Designing an antibody against an XRE family transcriptional regulator

The target was an XRE family transcriptional regulator from Micromonosporaceae, possibly a single domain of it: MRAGVVLRPERFDEVTRIMGCTSEAARARLLGVDPKTIYRARHGILGEEFIAKVIDAMRANEPVLNAAGIDVDFEEVFEVGEKPAA

The starting antibody Fv, numbered sequentially along each chain: VH: QVQLVQSGAEVKKPGSSVKVSCKASGGSFRYLYISWVRQAPGQGLEWMGGIRLILDETNYAQKFQGRVTITADESTSTAYMELSSLRSEDTAVYYCARQERQKVKGIISRSTTTVIWGQGTTVTVSS VL: QSALTQPASVSASPGQSITISCTGTSSDPGLLASVSWYQQHPGKAPKLLIFDVSNRPSGVSHRFSGSKSGNTASLTISGLQAEDEADYYCASYLRGGRLVFGTGTKVTVL

The predicted pose of the binder on its target:
Amino acid sequence: MRAGVVLRPERFDEVTRIMGCTSEAARARLLGVDPKTIYRARHGILGEEFIAKVIDAMRANEPVLNAAGIDVDFEEVFEVGEKPAA
Amino acid sequence: QVQLVQSGAEVKKPGSSVKVSCKASGGSFRYLYISWVRQAPGQGLEWMGGIRLILDETNYAQKFQGRVTITADESTSTAYMELSSLRSEDTAVYYCARQERQKVKGIISRSTTTVIWGQGTTVTVSS
Amino acid sequence: QSALTQPASVSASPGQSITISCTGTSSDPGLLASVSWYQQHPGKAPKLLIFDVSNRPSGVSHRFSGSKSGNTASLTISGLQAEDEADYYCASYLRGGRLVFGTGTKVTVL
């Protein structure tokens, strides 16, 4: 087990859905990352670049998120947690 | 568990500045949202502002905009609040606090609250 | 001046129940959407009692409960005890990591 920043998967799904994503491919396009990067993010400890891309995407979509009652912050989609070593 | 330890009491003259420190331990400092709250003698709590390093985020209450500067030094896990142009009404206890979402039975709150507080720093501005 | 107004004081005898109000004075109708409540004993930092209107953090007594109706949030303390004598503050989350605290209520146990 390794400690670090991980996704809150249900929140990440809901937040990206509100931002218009209905597939992992759409999430990858939204974030400007390879689809494998989304897979790794769901199963591992996050890097700061990925965290920044998610937050930047949320900031760019703040009006639609706010209309859904979602504030753009770190804890909405991330938490400090543990993931198994590979 | 995150713990917050603040610098000691200060006595200042009107027109000067004060810089209070807040050292965090037991957590990942870069991801914490550290906020500052003050309380004048016999008065209520006032939120002043906060900082989160990972987001390059600093927020100020409008009342203090222009007089307060909140910074942090990741290498020492220390947040700072500097209040300039001090007046006698700035005499107060200044707290730092970790401001965070709460979680109950797997459900996270929609907002942030303060749970972990520093011990407070008394700042006295003599008139 | 705070956008959240509380009574200055409330008193009752041990075993009684009290209710502390927190009324929004802002034009923002969502001001009380995510009200929290704090207890502060003299010389101590505040302690979180209630978040998101009615939720208790782990370790907070079930004697404390929160509710909201219209532009007023309420904290109820049932079975009042001597150690409940303290100052109580509501607070509202204003998005973007911003908070506002209510004016505060001193509770006296008679």

All structures and outcomes here came from computational predictions assessed at the binding interface, and none was measured.

1. Here was the deal with heavy K103R, in CDR-H3: it was predicted to bind worse than the starting template. Like lysine, arginine formed a salt bridge with target E79 and sat near the similarly charged target R8. The losses lay elsewhere: heavy R101 stopped packing against target E76, and light Y93 let go of target D71.

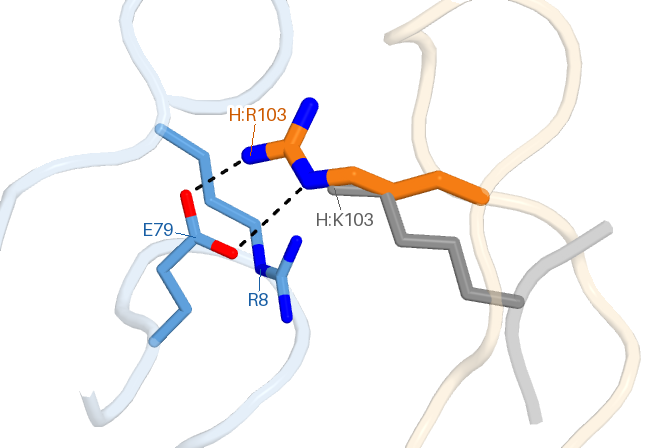
Heavy K103R beside target R8 and E79, with the old side chain gray, the new one orange and target residues blue. Here and below, any dashes link polar atoms that lie close in one sampled model; only those that persist from model to model count as bonds in the text.

2. Next came heavy L55I with heavy R101Q. Predicted verdict: a badly impaired binder. In the template, heavy L55 in CDR-H2 rested against target I55, while heavy R101 in CDR-H3 formed salt bridges with target D73 and E76. Glutamine lacks the charge for those bridges, but this design could not be placed reliably, and neither substitution could be singled out.

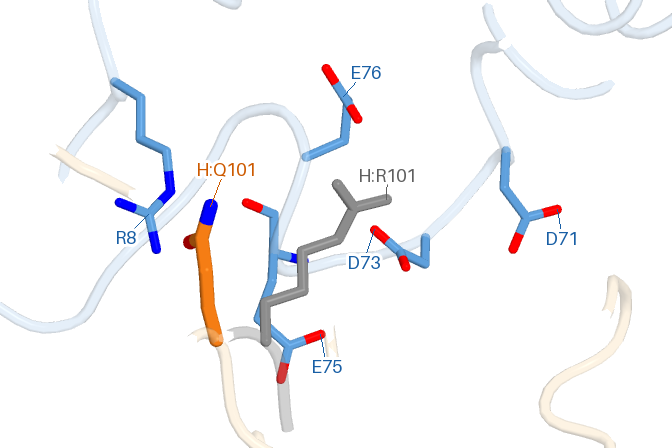
Heavy R101Q, overlaid on the template's pose, with target R8, D71, D73, E75 and E76.

3. Predicted affinity after heavy E100G turned out higher. Both glutamate and glycine at this CDR-H3 position only grazed target E75, but removing a negative charge beside an acidic patch plausibly eased repulsion. The surrounding contacts shifted too: heavy R52 gained a salt bridge with target D71 and heavy Y31 reached target I51, while heavy R30 and R101 lost some packing. This design became the template.

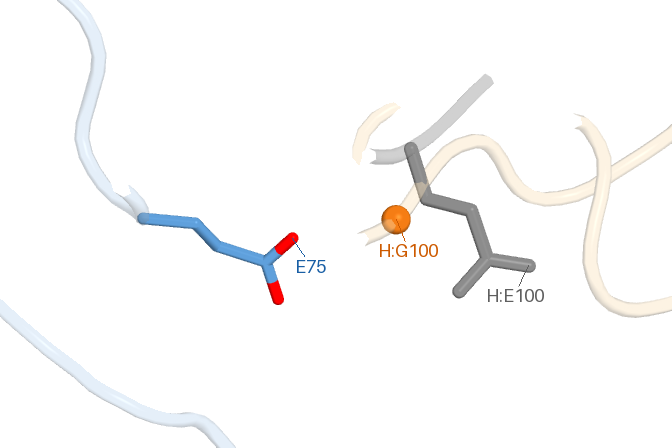
Heavy E100G next to target E75.

4. I'd call heavy Y31F with heavy T112S a big loser for predicted binding. In CDR-H1, phenylalanine kept tyrosine's hydrophobic contacts with target V5, I51 and F74, while serine gave up threonine's faint touch on target D73. Elsewhere, the bridge from heavy R52 to target D71 disappeared, as did some packing against target E79. The small local changes did not readily explain so large a drop.

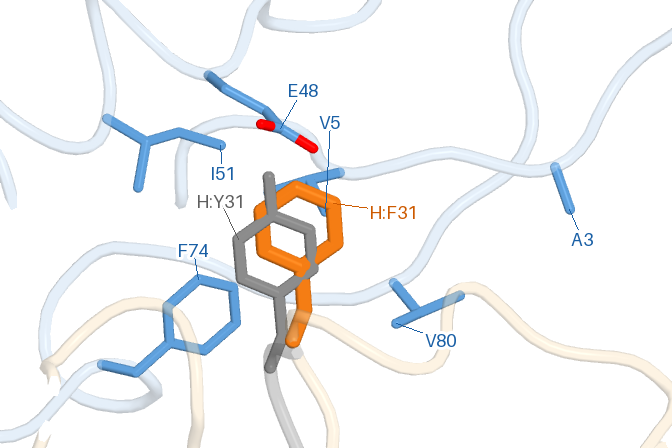
Heavy Y31F among target A3, V5, E48, I51, F74 and V80.

5. With heavy G26R and heavy I54V, the design was expected to bind worse. Arginine reached from CDR-H1 to form a new salt bridge with target E82, and the smaller valine still met target F74. However, heavy R30 lost its bridge to target E48, and heavy K103 and I108 no longer packed against target E79. The added charge pair was apparently not enough to compensate.

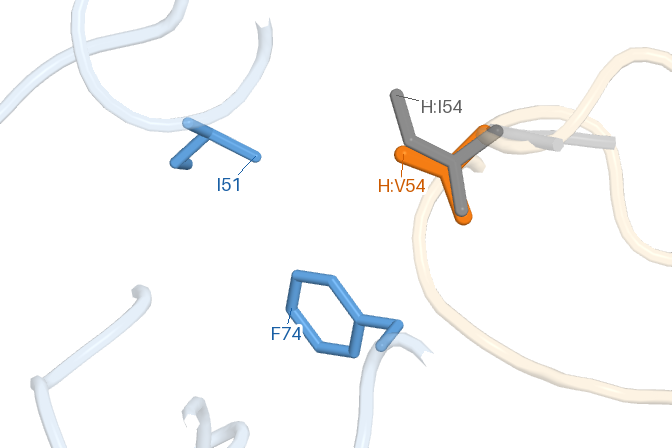
Heavy I54V with target I51 and F74.

6. For heavy I54M with heavy I108R, the computed verdict was a much weaker binder. Methionine leaned against target I51 instead of F74. In CDR-H3, arginine gained a salt bridge with target E79 but abandoned isoleucine's packing against target R8. Losing either snug contact could have outweighed the bridge.

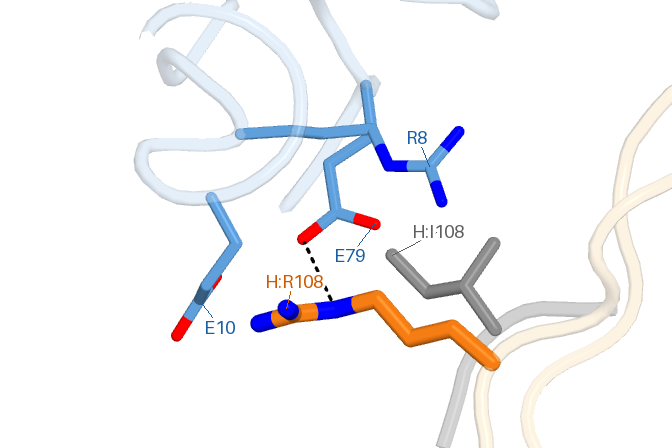
Heavy I108R near target R8, E10 and E79.

7. Following light R95F and light G96R, both in CDR-L3, modelled affinity came out higher. Light R95 had lain against target N66 and D71; phenylalanine kept those contacts and also covered G69 and I70 in the target's loop. Light R96 preserved glycine's backbone hydrogen bond to target D71 and added a salt bridge with E62 on the neighboring target helix. Both substitutions looked useful, and they entered the template together.

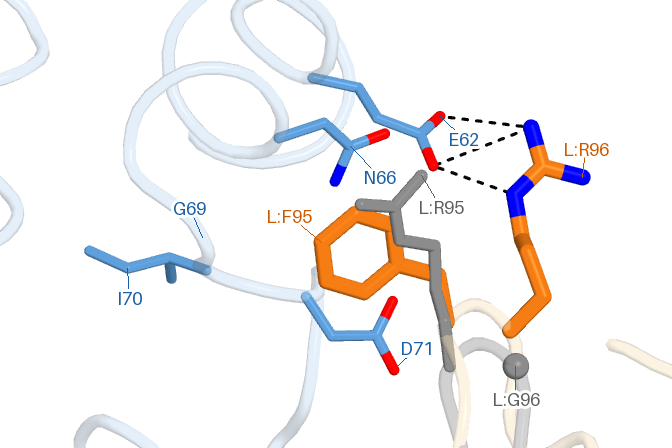
Light R95F and G96R with target E62, N66, G69, I70 and D71.

8. I'd rate heavy R101Y with light R96S a severe loss for predicted binding. The template's heavy R101 paired with target D73 and E76, and its light R96 with target E62. Neutral replacements could not supply that attraction to an acidic surface, a likely cause of the drop, though no dependable model of the complex emerged to check it.

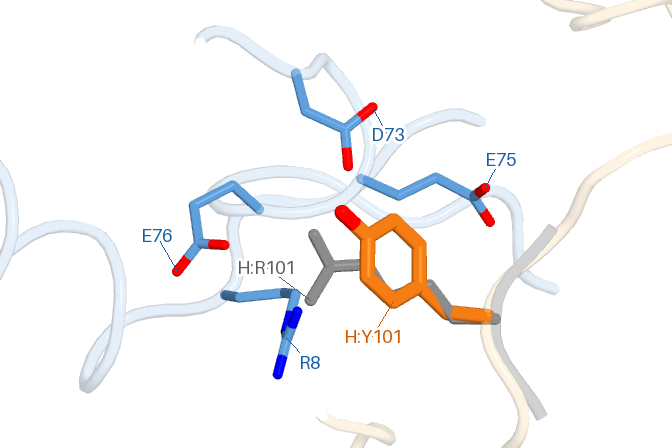
Heavy R101Y, overlaid on the template's pose, with target R8, D73, E75 and E76.

9. Heavy K103R returned on the current template, and was predicted to bind about the same. Either side chain formed the salt bridge with E79 on a target strand. Together with design 1, this suggested that arginine offered nothing extra here, and that any cost depended on its surroundings.

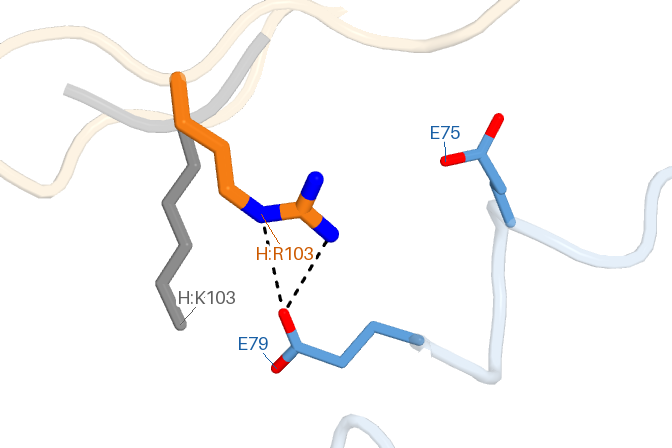
Heavy K103R with target E75 and E79.

10. Next was heavy Y31F with light G30R. Predicted verdict: an equivalent binder. Phenylalanine held on to target V5 and F74 but lost tyrosine's contact with V80, and neither residue at light position 30, in CDR-L1, steadily engaged the target. The tyrosine hydroxyl seemed dispensable here, so the drop in design 4 may have involved heavy T112S or the different template.

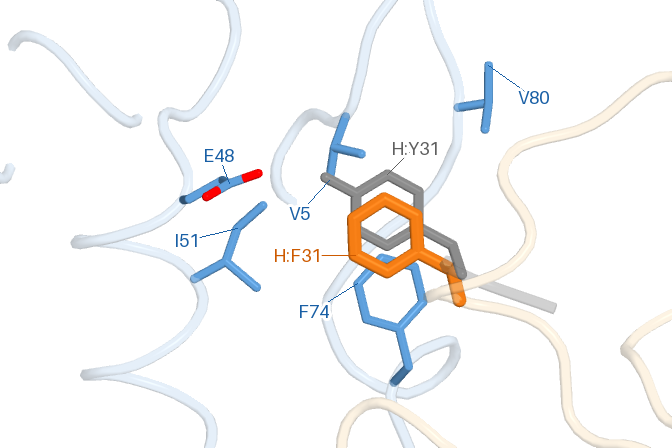
Heavy Y31F among target V5, E48, I51, F74 and V80.

11. Computed affinity after heavy L55I and light F95H turned out far lower. Isoleucine kept the contact with target I55 and the backbone hydrogen bond to target R59, but lost leucine's reach to target V72. Histidine still met target N66 and D71, but not G69 or I70. Each substitution thinned the packing, leaving their separate costs unclear.

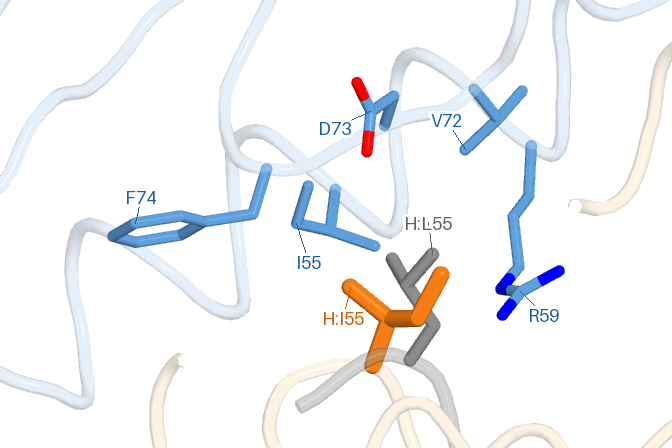
Heavy L55I with target I55, R59, V72, D73 and F74.

12. I'd call light Y93K a loser for predicted binding. This CDR-L3 tyrosine had only brushed target D71, whereas lysine formed a salt bridge with it, and heavy R101 gained a hydrogen bond to the backbone of target E75. Those gains did not explain the result. Perhaps the ring supported its own loop, or target D71, already paired with heavy R52, had little more to offer.

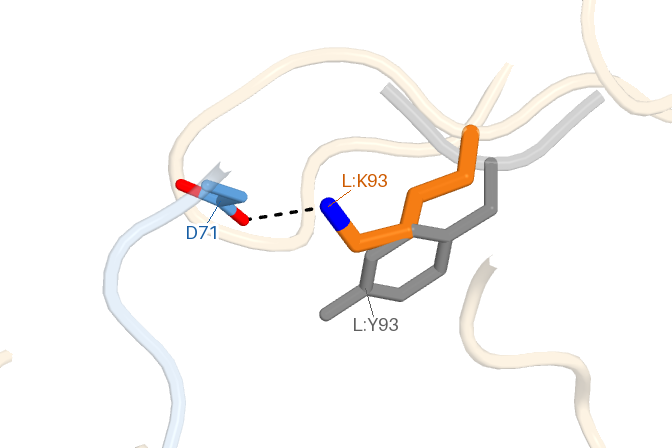
Light Y93K beside target D71.

13. Here was the story with heavy G100E and light R96G, both returns to starting residues: the design was predicted to bind far worse. Glutamate put a negative charge close to target E75, and glycine kept the backbone hydrogen bond to target D71 but lost the bridge to E62. Heavy R52 also lost its bridge to target D71. Light F95 remained, but could not sustain the predicted gains by itself.

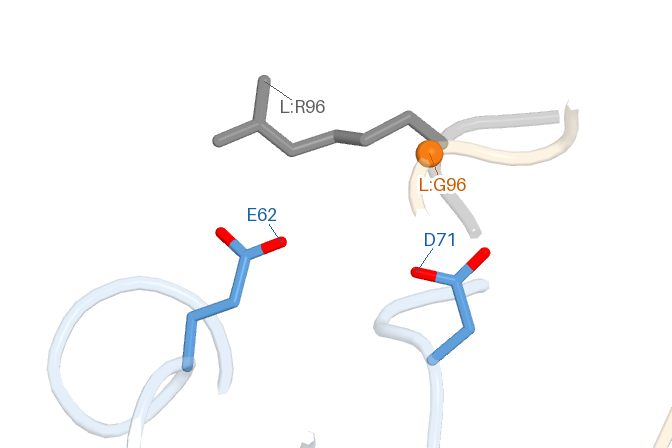
Light R96G with target E62 and D71.

14. For heavy E57T, in CDR-H2, the modelled verdict was an impaired binder. Glutamate had made no lasting contact with the target, and threonine merely skimmed target R59. The contacts offered little explanation, although a longer-range attraction between glutamate and that arginine may have been lost.

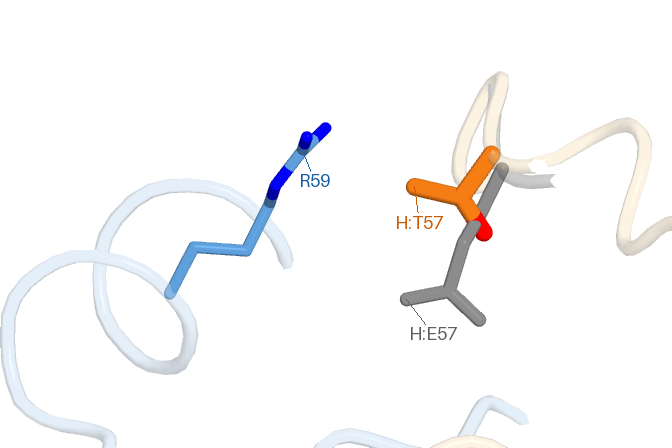
Heavy E57T near target R59.

15. Predicted affinity after light F95H alone turned out far lower. Of phenylalanine's contacts along target N66, G69, I70 and D71, histidine retained only D71. The smaller, more polar ring apparently covered this loop poorly. This substitution could therefore have accounted for design 11 without any harm from heavy L55I.

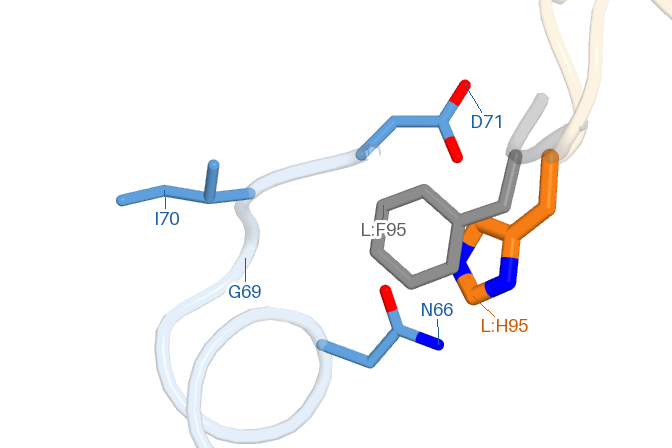
Light F95H with target N66, G69, I70 and D71.

16. I'd count heavy Y31G with light F95Q as a major loss for predicted binding. The pair removed the ring lying against target V5, F74 and V80, along with the ring covering the target loop around I70. Glycine has no side chain and glutamine is flexible and polar, so lost packing was a plausible cause, although the design's position on the target remained uncertain.

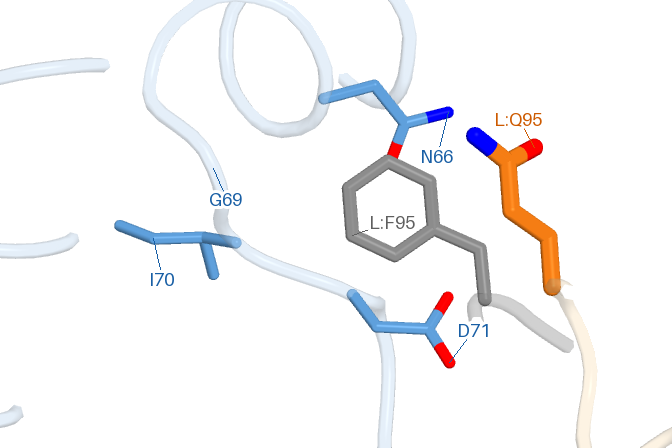
Light F95Q with target N66, G69, I70 and D71.

17. With heavy R101Q and light F95D, the design was expected to bind much worse. Glutamine removed the charge that paired with target D73 and E76, while aspartate replaced a hydrophobic ring with a negative charge where it had met target D71. Both looked ill suited to this surface, but the prediction yielded no trustworthy arrangement in which to inspect them.

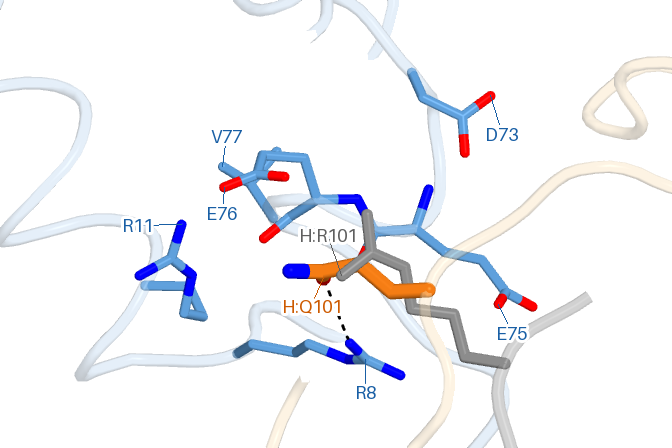
Heavy R101Q with target R8, R11, D73, E75, E76 and V77.

18. For heavy D56E, in CDR-H2, the predicted verdict was an equivalent binder. Aspartate and glutamate each made only glancing contact with target R59. The longer side chain kept the same charge and found no new partner, so the template stayed unchanged.

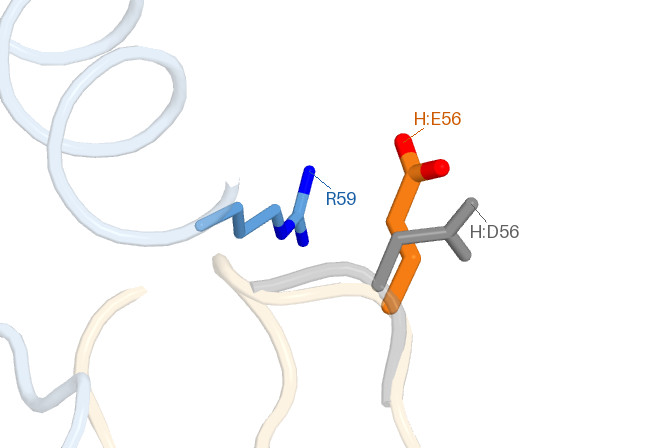
Heavy D56E near target R59.

The best design overall was design 7, carrying heavy E100G, light R95F and light G96R. It was predicted to bind far better than the start, with moderate confidence in the modelled interface.

Its sequence was: VH: QVQLVQSGAEVKKPGSSVKVSCKASGGSFRYLYISWVRQAPGQGLEWMGGIRLILDETNYAQKFQGRVTITADESTSTAYMELSSLRSEDTAVYYCARQGRQKVKGIISRSTTTVIWGQGTTVTVSS VL: QSALTQPASVSASPGQSITISCTGTSSDPGLLASVSWYQQHPGKAPKLLIFDVSNRPSGVSHRFSGSKSGNTASLTISGLQAEDEADYYCASYLFRGRLVFGTGTKVTVL

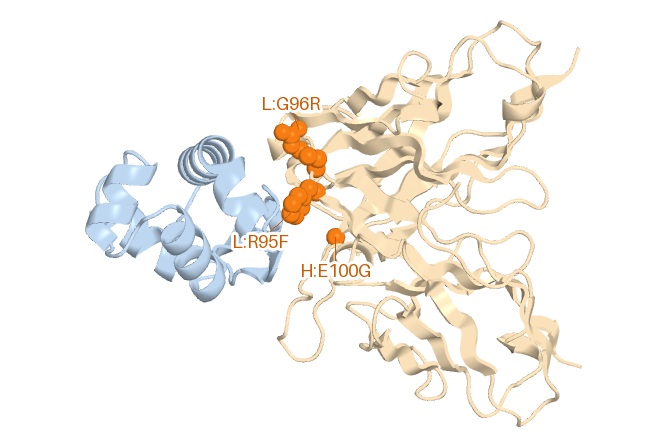
The final complex, with the target pale blue, the binder pale orange and side chains that differ from the start as orange spheres.

What did this target want? The predictions favored positive side chains facing its acidic surface: heavy R101 at target D73 and E76, heavy R52 at D71, heavy R98 at E75, heavy K103 at E79, heavy R30 at E48 and light R96 at E62. Every design that replaced heavy R101 or light R96 fared much worse, though always alongside another substitution. At heavy position 100, near target E75, glycine was favored over glutamate.

The predictions also favored close hydrophobic packing. The clearest case was light F95 across target N66 and the G69 to D71 loop, where even histidine fell well short. The interface also rested on an aromatic ring at heavy position 31 against target V5 and F74, and on aliphatic side chains at heavy I54, L55 and I108, against target F74, I55 and R8 respectively.

The things to avoid, on these predictions, were polar replacements for light F95, negative charge beside the target's acidic patch and the loss of the established arginines. Extra salt bridges were no guarantee either: those from heavy R26, heavy R108 and light K93 all appeared in designs predicted to bind worse.